# Sequence changes at the interface of a minibinder against an *Acinetobacter* outer membrane beta-barrel protein

A single aspartate in a short helical segment is the most distinctive residue of this site, because nearly everything around it is strand or loop. It belongs to an outer membrane protein beta-barrel domain-containing protein from *Acinetobacter*, the target of the 93-residue minibinder described here. Structures and outcomes alike were computed, not measured: each effect was inferred by comparing how a structure prediction model scored the interfaces. Whether any of these designs binds in reality is unknown.

Target sequence: MKKILSIGTLSLISTFALANSPAILQSGEPLPAGAQIDAPQNLGSKSNVSVPVAVAAGYAGSKVGSSDLGGDERFNGFFINVSVPVYSKTNFYTEYEYQDASDMDFNEFSAGMQYKVLENDKTYLTAGLGLGYAWMDESAEGYSLELGYLTIPLHFELGYKIQPNIDVFGNLGYKWFINQKGEACIYGVCAEGSSSDLNIDGMTYKAGLRYTF

Starting binder sequence: QRRDDDDLAELRAKIKKVERELRELVKNDWRFQIILTIFLKFGPKFDDDDDDEDERLRILYTILKQLLPVAKKKLRRERARDDDDDDAAAAAA

Predicted complex (target, then binder):
Amino acid sequence: MKKILSIGTLSLISTFALANSPAILQSGEPLPAGAQIDAPQNLGSKSNVSVPVAVAAGYAGSKVGSSDLGGDERFNGFFINVSVPVYSKTNFYTEYEYQDASDMDFNEFSAGMQYKVLENDKTYLTAGLGLGYAWMDESAEGYSLELGYLTIPLHFELGYKIQPNIDVFGNLGYKWFINQKGEACIYGVCAEGSSSDLNIDGMTYKAGLRYTF
Amino acid sequence: QRRDDDDLAELRAKIKKVERELRELVKNDWRFQIILTIFLKFGPKFDDDDDDEDERLRILYTILKQLLPVAKKKLRRERARDDDDDDAAAAAA
């Protein structure tokens, strides 16, 4: 099988480890022992200096293609997303997607930023922009196809807090796929290269749940 | 020399004819359009240093001809599916 799940897993662990690193500067300046005794009021604040982490998962779909490639193809699958706040209204995320259509598998790892354009106590709307890499593979009798794409996802997300730490959300977007690799083999005879003629783009849509730790 | 040029021109014409037939057969098939584009744009690659254009074109022609039955089988599947949809629509009307 492929190494694709391993890449996505490694990225999620790296994001989680970064988000759980406490600020060393606040703890690196201890005063004399008397000052440490008086810090019970920091118990809640200091123990909570870790950055909140959110994990989301759900349905991911897309309708992507090109008129030069005979129109669009509809992919359906799932995503897993991990995000952390980096500014007051801005989250950094990493995401793994798996989708398929007919005989073609589509895997993607991406990272980006989401900005809360609107927010009230129960509802939020974000605008997001990212950068990713997608692998598309197909193997069938007598032929194989491998494609690699640099991706640029642009998306808007509308969420609703059903509990203080659980959101349900929908996400609509557009994604550009810039060809980086194309390899096709027919009975062991191969051709390979990259070209803008293999570029695709199209609508993306997701529905999912987010849990914030 | 002149004969070699005529042979290459004939081979290029055969390739263009097969390409035109394949593109019509697979005009609505994303997968085969990509495969066809890769082979036509980049050509088959070889492990040795032989850059003979005649050999490259003959291999390309052979590969495209091998795609024809695959594309025709896929088209028959899609026509059978379309016929079922048309029959259902006609029955509903």

The aspartate is the target's Asp197. In the starting model, the binder's Lys41 formed a salt bridge with it. Most of the binder's contacts came from helix 2. Trp30 lay against Leu69, Phe75, Met104 and Ile200 of the target, Ile34, Ile35 and Ile38 covered further nonpolar surface, and Phe39 reached Ala184, Ile186, Val189, Cys190 and Ala191. Phe42 sat over Glu192, Gly193 and Ser194. In the loop that followed, Lys45 paired with Glu192, and helix 3 added Ile63, Gln66 and Leu67 around Ile186, Val189 and Tyr187.

## 1. Changes at Phe39 and Phe42

The first design carried p.Phe39Asn + p.Phe42Tyr. With both changes, the binder is expected to bind just as tightly as the start, which remained the running best. Phe39 had filled a nonpolar patch on the target, whereas Asn39 only grazed Ala184, Ile186 and Ala191. Tyr42 kept the contacts of Phe42 and added a hydrogen bond to the backbone of Ser194. That bond may have offset the lost nonpolar contact, but the pair was not separated.

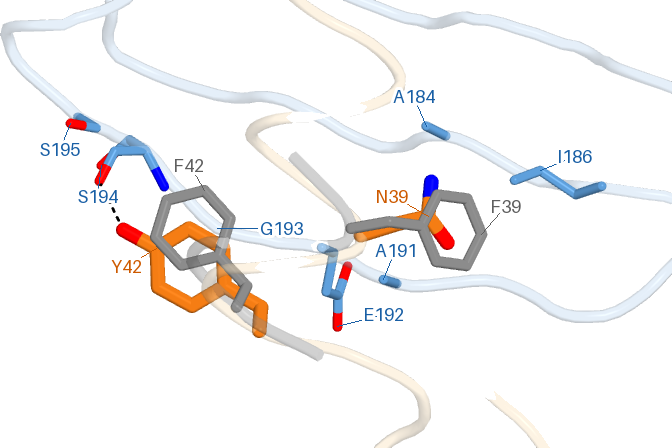
Close-up of p.Phe39Asn and p.Phe42Tyr near target residues Ala184, Ile186, Glu192 and Ser194, with the old side chains in gray, the new ones in orange and the target's residues in blue. Each close-up shows one of several predicted models, with close polar atoms joined by dashes; the text goes by what most predictions agree on, which may be fewer bonds.

## 2. Changes at Phe39, Phe42 and Lys45

The next design combined p.Phe39Tyr + p.Phe42Thr + p.Lys45Gly. Relative to the running best, the combination was predicted to weaken the association with the target, and it was set aside. Tyr39 still covered most of its patch and gained hydrogen bonds to the target's backbone there. Thr42 lost contact with Glu192, and Gly45 lost both the salt bridge to Glu192 and the backbone hydrogen bond to Cys190. The missing lysine charge opposite a glutamate is a plausible cause, though the smaller residue at 42 may have contributed.

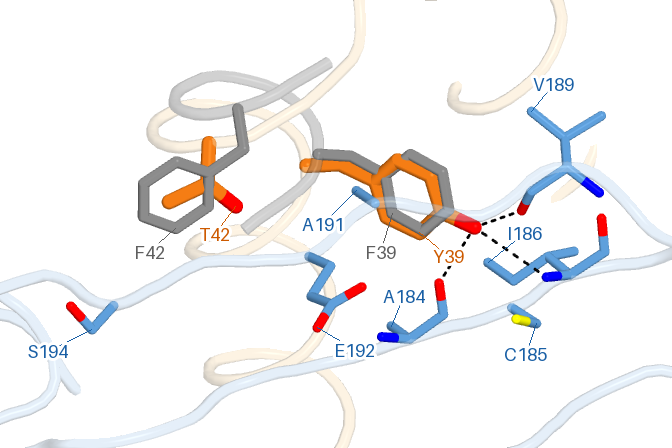
Close-up of p.Phe39Tyr and p.Phe42Thr with target residues including Ala184, Ile186, Val189 and Glu192.

## 3. Changes at Phe39 and Lys41

This design carried p.Phe39Asp + p.Lys41Tyr. Following these changes, the target is predicted to be bound worse than by the running best, still the starting design. Asp39 retained only marginal contact with Ala184, Ile186 and Ala191. Tyr41 exchanged the salt bridge with Asp197 for a hydrogen bond to the same residue. A charged group facing a nonpolar patch probably suited it poorly, but the loss of the lysine's charge could equally have mattered.

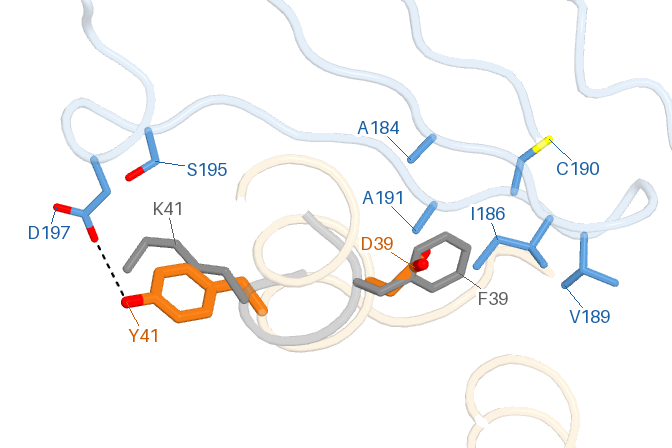
Close-up of p.Phe39Asp and p.Lys41Tyr with target residues including Ala184, Ile186, Val189 and Asp197.

## 4. A change at Lys41

Here p.Lys41Ala was made alone. For this variant, binding to the target probably deteriorates, and the starting design was retained. Lys41, near the end of helix 2, had touched Ser195 and paired with Asp197; Ala41 made no lasting contact with the target. Phe32 also lost its contact with Tyr143. The likeliest reason is that alanine supplied neither the positive charge nor the reach to engage Asp197.

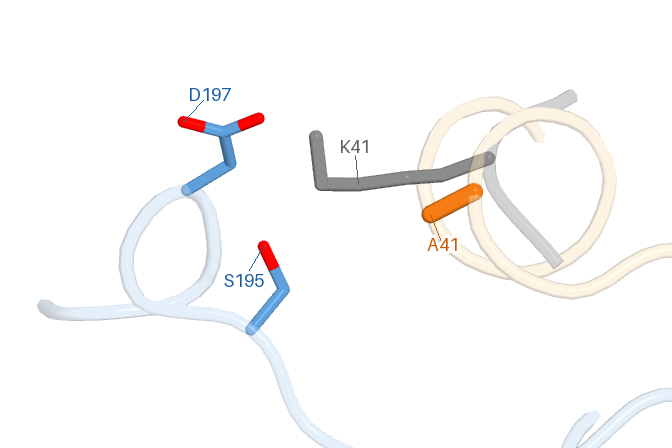
Close-up of p.Lys41Ala beside target residues Ser195 and Asp197.

## 5. A change at Gln33

Mutant: p.Gln33Asn; predicted classification: affinity-neutral. The running best did not change. Gln33, on helix 2, had rested against the target's Leu69. Asn33 stayed there and added a hydrogen bond to that residue's backbone, while Leu67 on helix 3 lost its contact with Ile186. The two side chains are both polar and differ little in size, which may be why the exchange was tolerated.

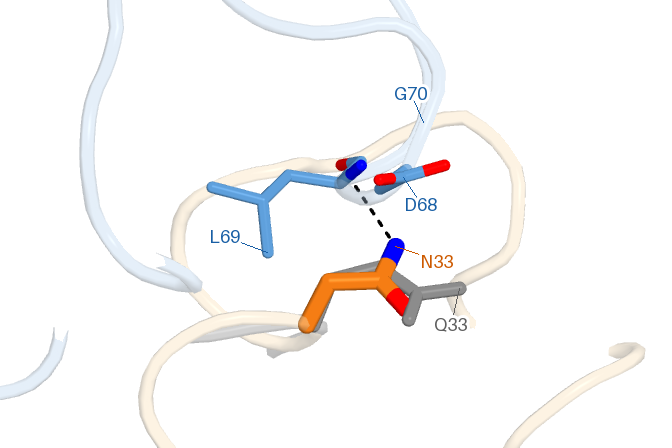
Close-up of p.Gln33Asn around target residues Asp68, Leu69 and Gly70.

## 6. A change at Phe42

The single change p.Phe42Gln followed. Binding to the target was predicted to be reduced, so the starting design stayed in place. Gln42 kept contact with Glu192 and Gly193 and formed a hydrogen bond to the backbone of Ser194, yet this did not compensate. Phe32 again lost Tyr143. The loss of the aromatic ring is a reasonable explanation, since Tyr42, which kept a ring, had appeared in a design with no predicted loss.

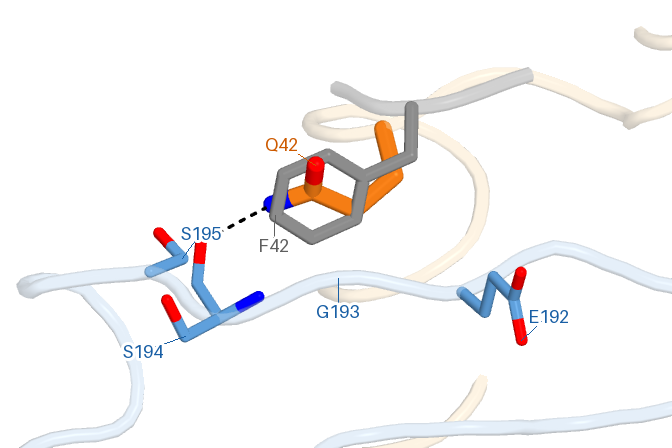
Close-up of p.Phe42Gln with target residues Glu192, Gly193, Ser194 and Ser195.

## 7. A change at Phe32

With p.Phe32Ser, the binder is expected to bind just as tightly, and the running best was unchanged. Phe32 had touched only Tyr143 of the target, and Ser32 gave up that contact. Elsewhere, Trp30 gained contact with Gly65 and a hydrogen bond to the backbone of Gly71, and Phe42 reached Leu198. The original contact was probably too peripheral for its loss to matter much.

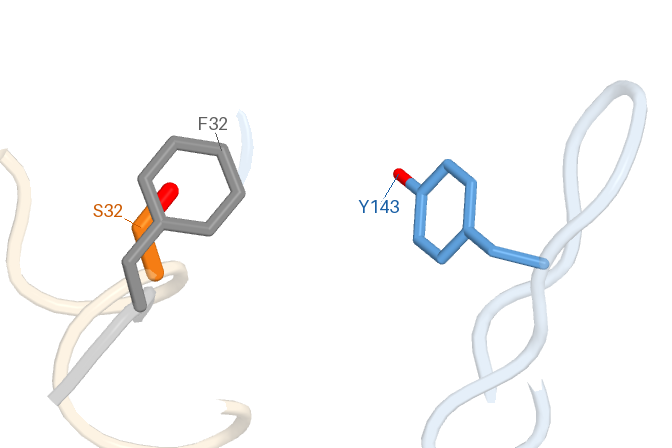
Close-up of p.Phe32Ser beside target residue Tyr143.

## 8. A second change at Gln33

Relative to the running best, p.Gln33Gly was not predicted to alter the association with the target, and the starting design was kept. Glycine has no side chain, and only a trace of the contact with Leu69 survived. Trp30 gained contact with Gly70, and Lys73 on helix 3 formed a salt bridge with Glu141. Together with Asn33, this suggests that the side chain at position 33 contributed little.

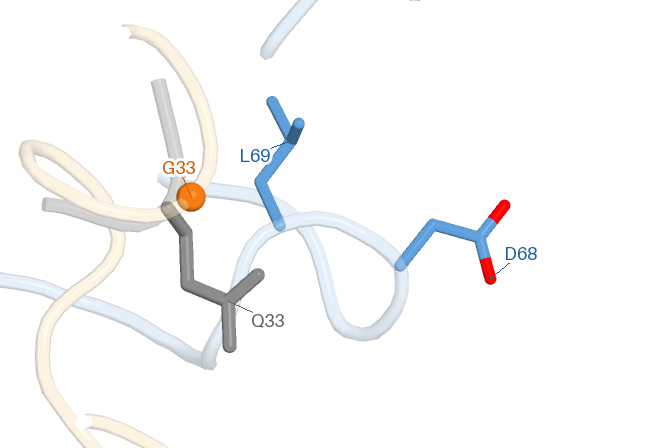
Close-up of p.Gln33Gly near target residues Asp68 and Leu69.

## 9. A second change at Phe32

Following p.Phe32Met, the target is predicted to be bound as well as by the running best, which was again left as it stood. Met32 is nonpolar but lacks an aromatic ring, and it did not hold the contact with Tyr143. Ile35, one turn along helix 2, also lost Tyr143. The result agrees with that for Ser32: contact from position 32 appeared dispensable.

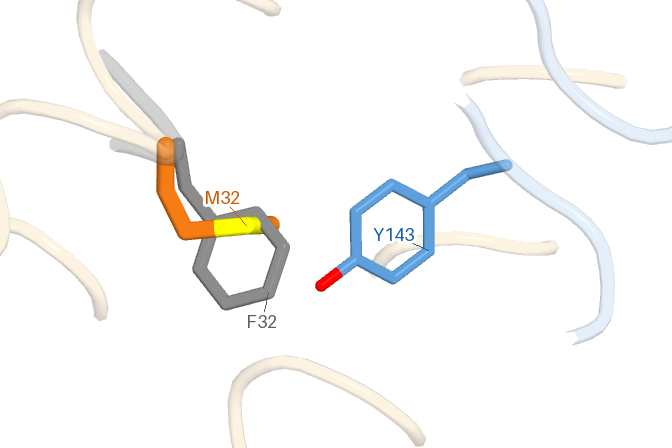
Close-up of p.Phe32Met beside target residue Tyr143.

## 10. A change at Arg31

The change p.Arg31Gln was made alone. For this variant, binding to the target probably improves, and it replaced the starting design as the running best. The gain was unexpected from position 31 itself, where Arg31 had formed a salt bridge with Glu138 and a hydrogen bond to Tyr143. Gln31 lay against Met104 instead. On helix 3, Lys73 paired with Glu141 and Arg77 with Asp103, and these new salt bridges may have repaid the loss.

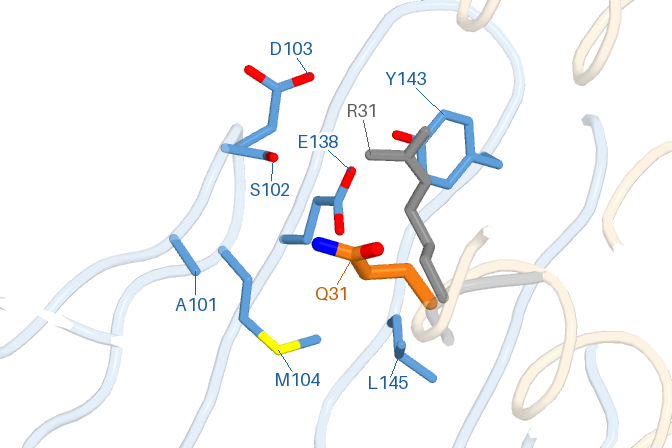
Close-up of p.Arg31Gln with target residues including Asp103, Met104, Glu138 and Tyr143.

## 11. Changes at Ile34, Lys41 and Arg77

Mutant: p.Ile34Phe + p.Lys41Leu + p.Arg77Tyr; predicted classification: affinity-neutral. The Gln31 design remained the running best. Phe34 kept the nonpolar contacts of Ile34 and added Leu145 and Ile200. Leu41 lost the salt bridge but touched Asp197 and Leu198, while Tyr77 lost the pairing with Asp103. Added nonpolar contact may have balanced the lost charges, although no single change can be credited.

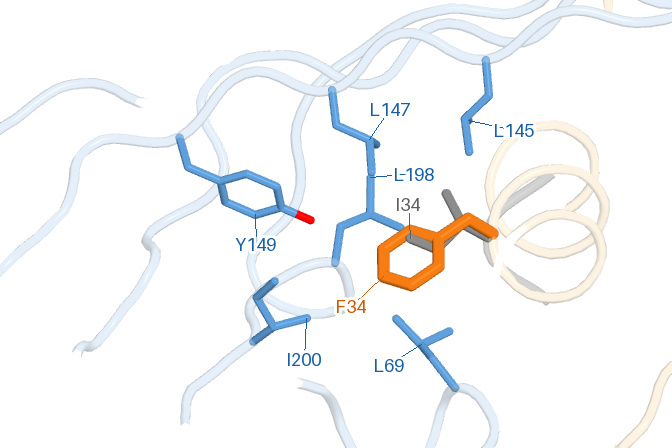
Close-up of p.Ile34Phe among target residues including Leu69, Leu145, Leu147 and Leu198.

## 12. Changes at Lys27, Lys41 and Arg77

This design combined p.Lys27Glu + p.Lys41Ser + p.Arg77Glu. Binding to the target was predicted to be reduced, and the Gln31 design was carried on. Lys27 had been marginal, near Gly70. Ser41 scarcely reached Asp197, and Glu77 could not pair with Asp103. Val70 also lost Tyr143 and Tyr187. The removal of positive charges facing target acids offers a likely reason, with the share of each change unresolved.

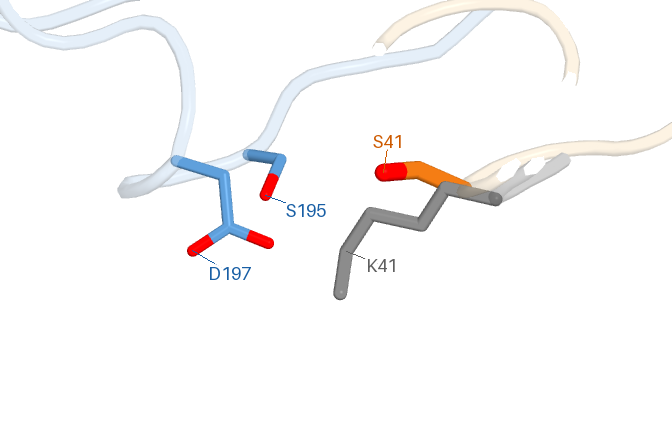
Close-up of p.Lys41Ser beside target residues Ser195 and Asp197.

## 13. Changes at Phe42 and Val70

The next pair was p.Phe42Asn + p.Val70Tyr. With it, the binder is expected to bind far less tightly, and the running best was not replaced. Asn42 kept Glu192 and Gly193 but lost Ser194. On helix 3, Tyr70 made only slight contact with Tyr143 and Tyr187, where Val70 had sat firmly, and the salt bridge between Lys73 and Glu141 disappeared. Loss of the ring at 42 probably contributed, but the data do not separate it from the bulkier residue at 70.

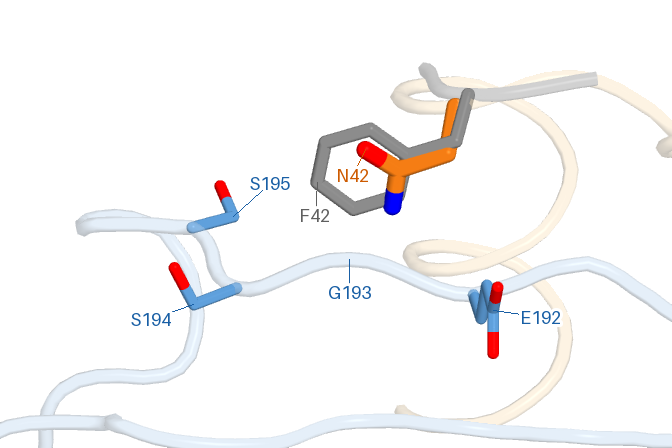
Close-up of p.Phe42Asn with target residues Glu192, Gly193, Ser194 and Ser195.

## 14. Changes at Gly43 and Glu78

Relative to the running best, p.Gly43Glu + p.Glu78Trp was predicted to weaken the association with the target by a large margin, and the Gln31 design was kept. Neither original residue had made more than fleeting contact: Gly43 with Cys190 and Ala191, Glu78 with Ser102. Trp30 lost Ile200, Val70 lost Tyr187, and Lys74 lost its salt bridge with Glu138. These indirect losses fit the decline, but the contacts do not show which change caused them.

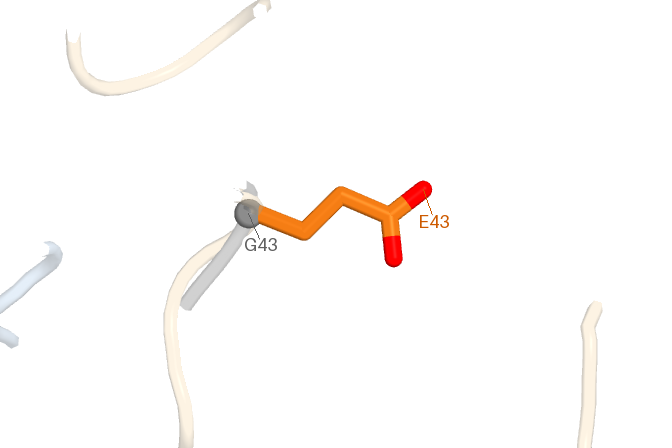
Close-up of p.Gly43Glu, where no target residue is close enough to be drawn.

## 15. Changes at Ile63 and Glu78

This design carried p.Ile63Thr + p.Glu78Arg. Following these changes, the target is predicted to be bound better than by the running best, and the design took over that role. Thr63 held the same contacts with Ile186 and Val189 as Ile63. Arg78 made no lasting contact of its own, while Gln31 gained Leu145, Ile35 gained Ile186 and Pro44 gained Val189. A positive charge near an acidic part of the target may have helped, but the pair was not tested separately.

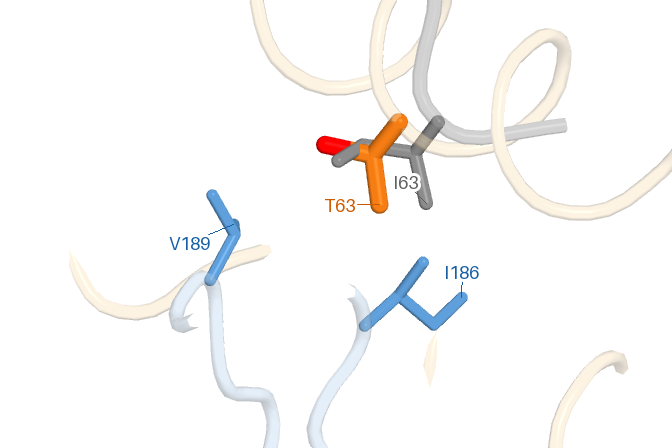
Close-up of p.Ile63Thr beside target residues Ile186 and Val189.

## 16. Changes at Gln33 and Leu67

The pair p.Gln33Met + p.Leu67Phe was then placed on the new running best. For this variant, binding to the target probably persists unchanged, and the design was not carried forward. Met33 still touched Leu69, and Phe67 still touched Ile186. Phe39 gained Cys185, while Trp30 lost Met136 and Gln31 lost Glu138 and Leu145. Both replacements kept their main contact, which is consistent with the small effect.

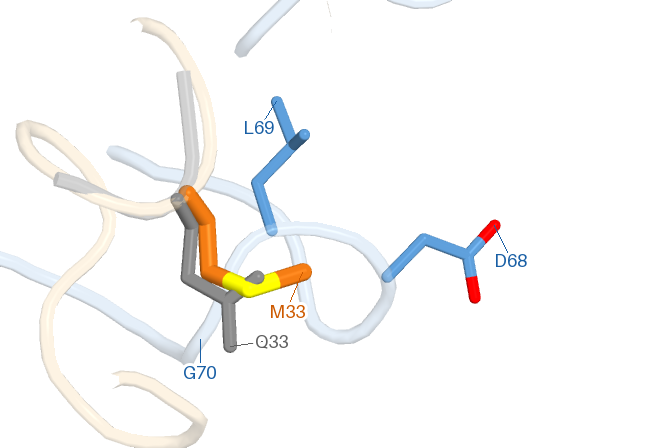
Close-up of p.Gln33Met near target residues Asp68, Leu69 and Gly70.

## 17. A change at Arg81

Mutant: p.Arg81His; predicted classification: affinity-neutral. The design with Thr63 and Arg78 remained the running best. Arg81, far along helix 3, had only skimmed Ser102 and Asp103, and His81 made no lasting contact. Lys74 moved into contact with Asp103, while Gln31 lost Leu145. With so little contact to lose, a small effect was plausible.

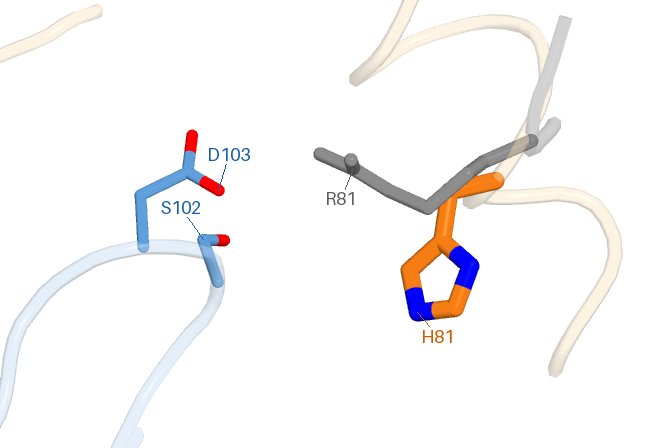
Close-up of p.Arg81His near target residues Ser102 and Asp103.

## 18. Changes at Gln31, Phe32 and Gln66

This design combined p.Gln31Ala + p.Phe32Met + p.Gln66Glu. Binding to the target was predicted to be enhanced, and the design became the running best. Ala31 kept only light contact with Met104, Glu138 and Leu145, Met32 preserved the contact with Tyr143, and Glu66 stayed against Tyr187. Ile35 lost Ile186 and Thr63 lost Val189. The contacts do not explain the gain, and it cannot be assigned to any one of the three changes.

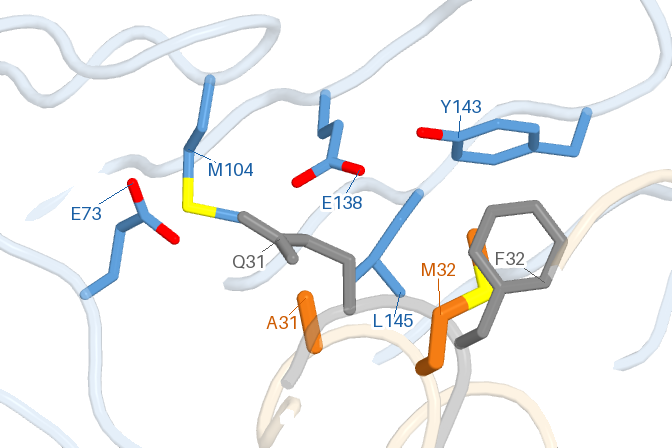
Close-up of p.Gln31Ala and p.Phe32Met with target residues including Met104, Glu138, Tyr143 and Leu145.

## The final design and what the target favors

This last design was the best overall, and it was predicted to bind far better than the start. It differed from the start by p.Arg31Ala, p.Phe32Met, p.Ile63Thr, p.Gln66Glu and p.Glu78Arg.

Final binder sequence: QRRDDDDLAELRAKIKKVERELRELVKNDWAMQIILTIFLKFGPKFDDDDDDEDERLRILYTTLKELLPVAKKKLRRRRARDDDDDDAAAAAA

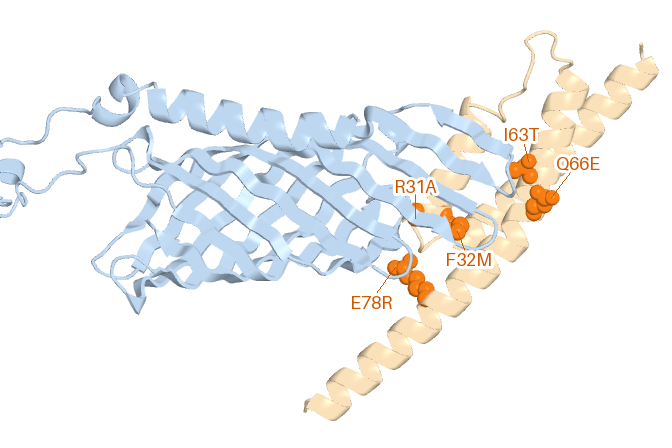
The whole final complex, with the target in pale blue, the binder in pale orange and the side chains that differ from the start as orange spheres.

The predictions favored a binder whose helix 2 presents a nonpolar face to the target's strands. In the final model, Trp30, Ile34, Ile35, Ile38 and Phe39 formed that face, although only positions 34 and 39 were varied. Phe34 appeared in a neutral combination, so a larger nonpolar residue may be acceptable there. At position 39, asparagine was tolerated alongside Tyr42, while the less favorable tyrosine and aspartate designs carried other changes; the need for phenylalanine is therefore unproven.

Position 42 gave a clearer lesson. An aromatic side chain was favored over Glu192, Gly193 and Ser194: glutamine alone was predicted to weaken binding, and the threonine and asparagine combinations also declined. At position 41, lysine opposite Asp197 was favored over alanine. Leucine was tolerated only in a combination, so the charge may not be strictly required.

Positive side chains also suited the target's other acids. The final model paired Lys45 with Glu183 and Glu192, Lys73 with Glu141, Lys74 with Glu138, Arg77 with Asp103, and Arg78 and Arg81 with Glu73. Not every such charge was needed: replacing Arg31 was predicted to help, and His81 was neutral. Positions 32 and 33 tolerated several side chains and offer room for variation.

The predictions advise against removing the ring at 42 or cutting Lys41 back to alanine. More tentatively, they caution against glycine at 45, tyrosine at 70 and glutamate at 43 or 77, since each was tested only alongside other changes.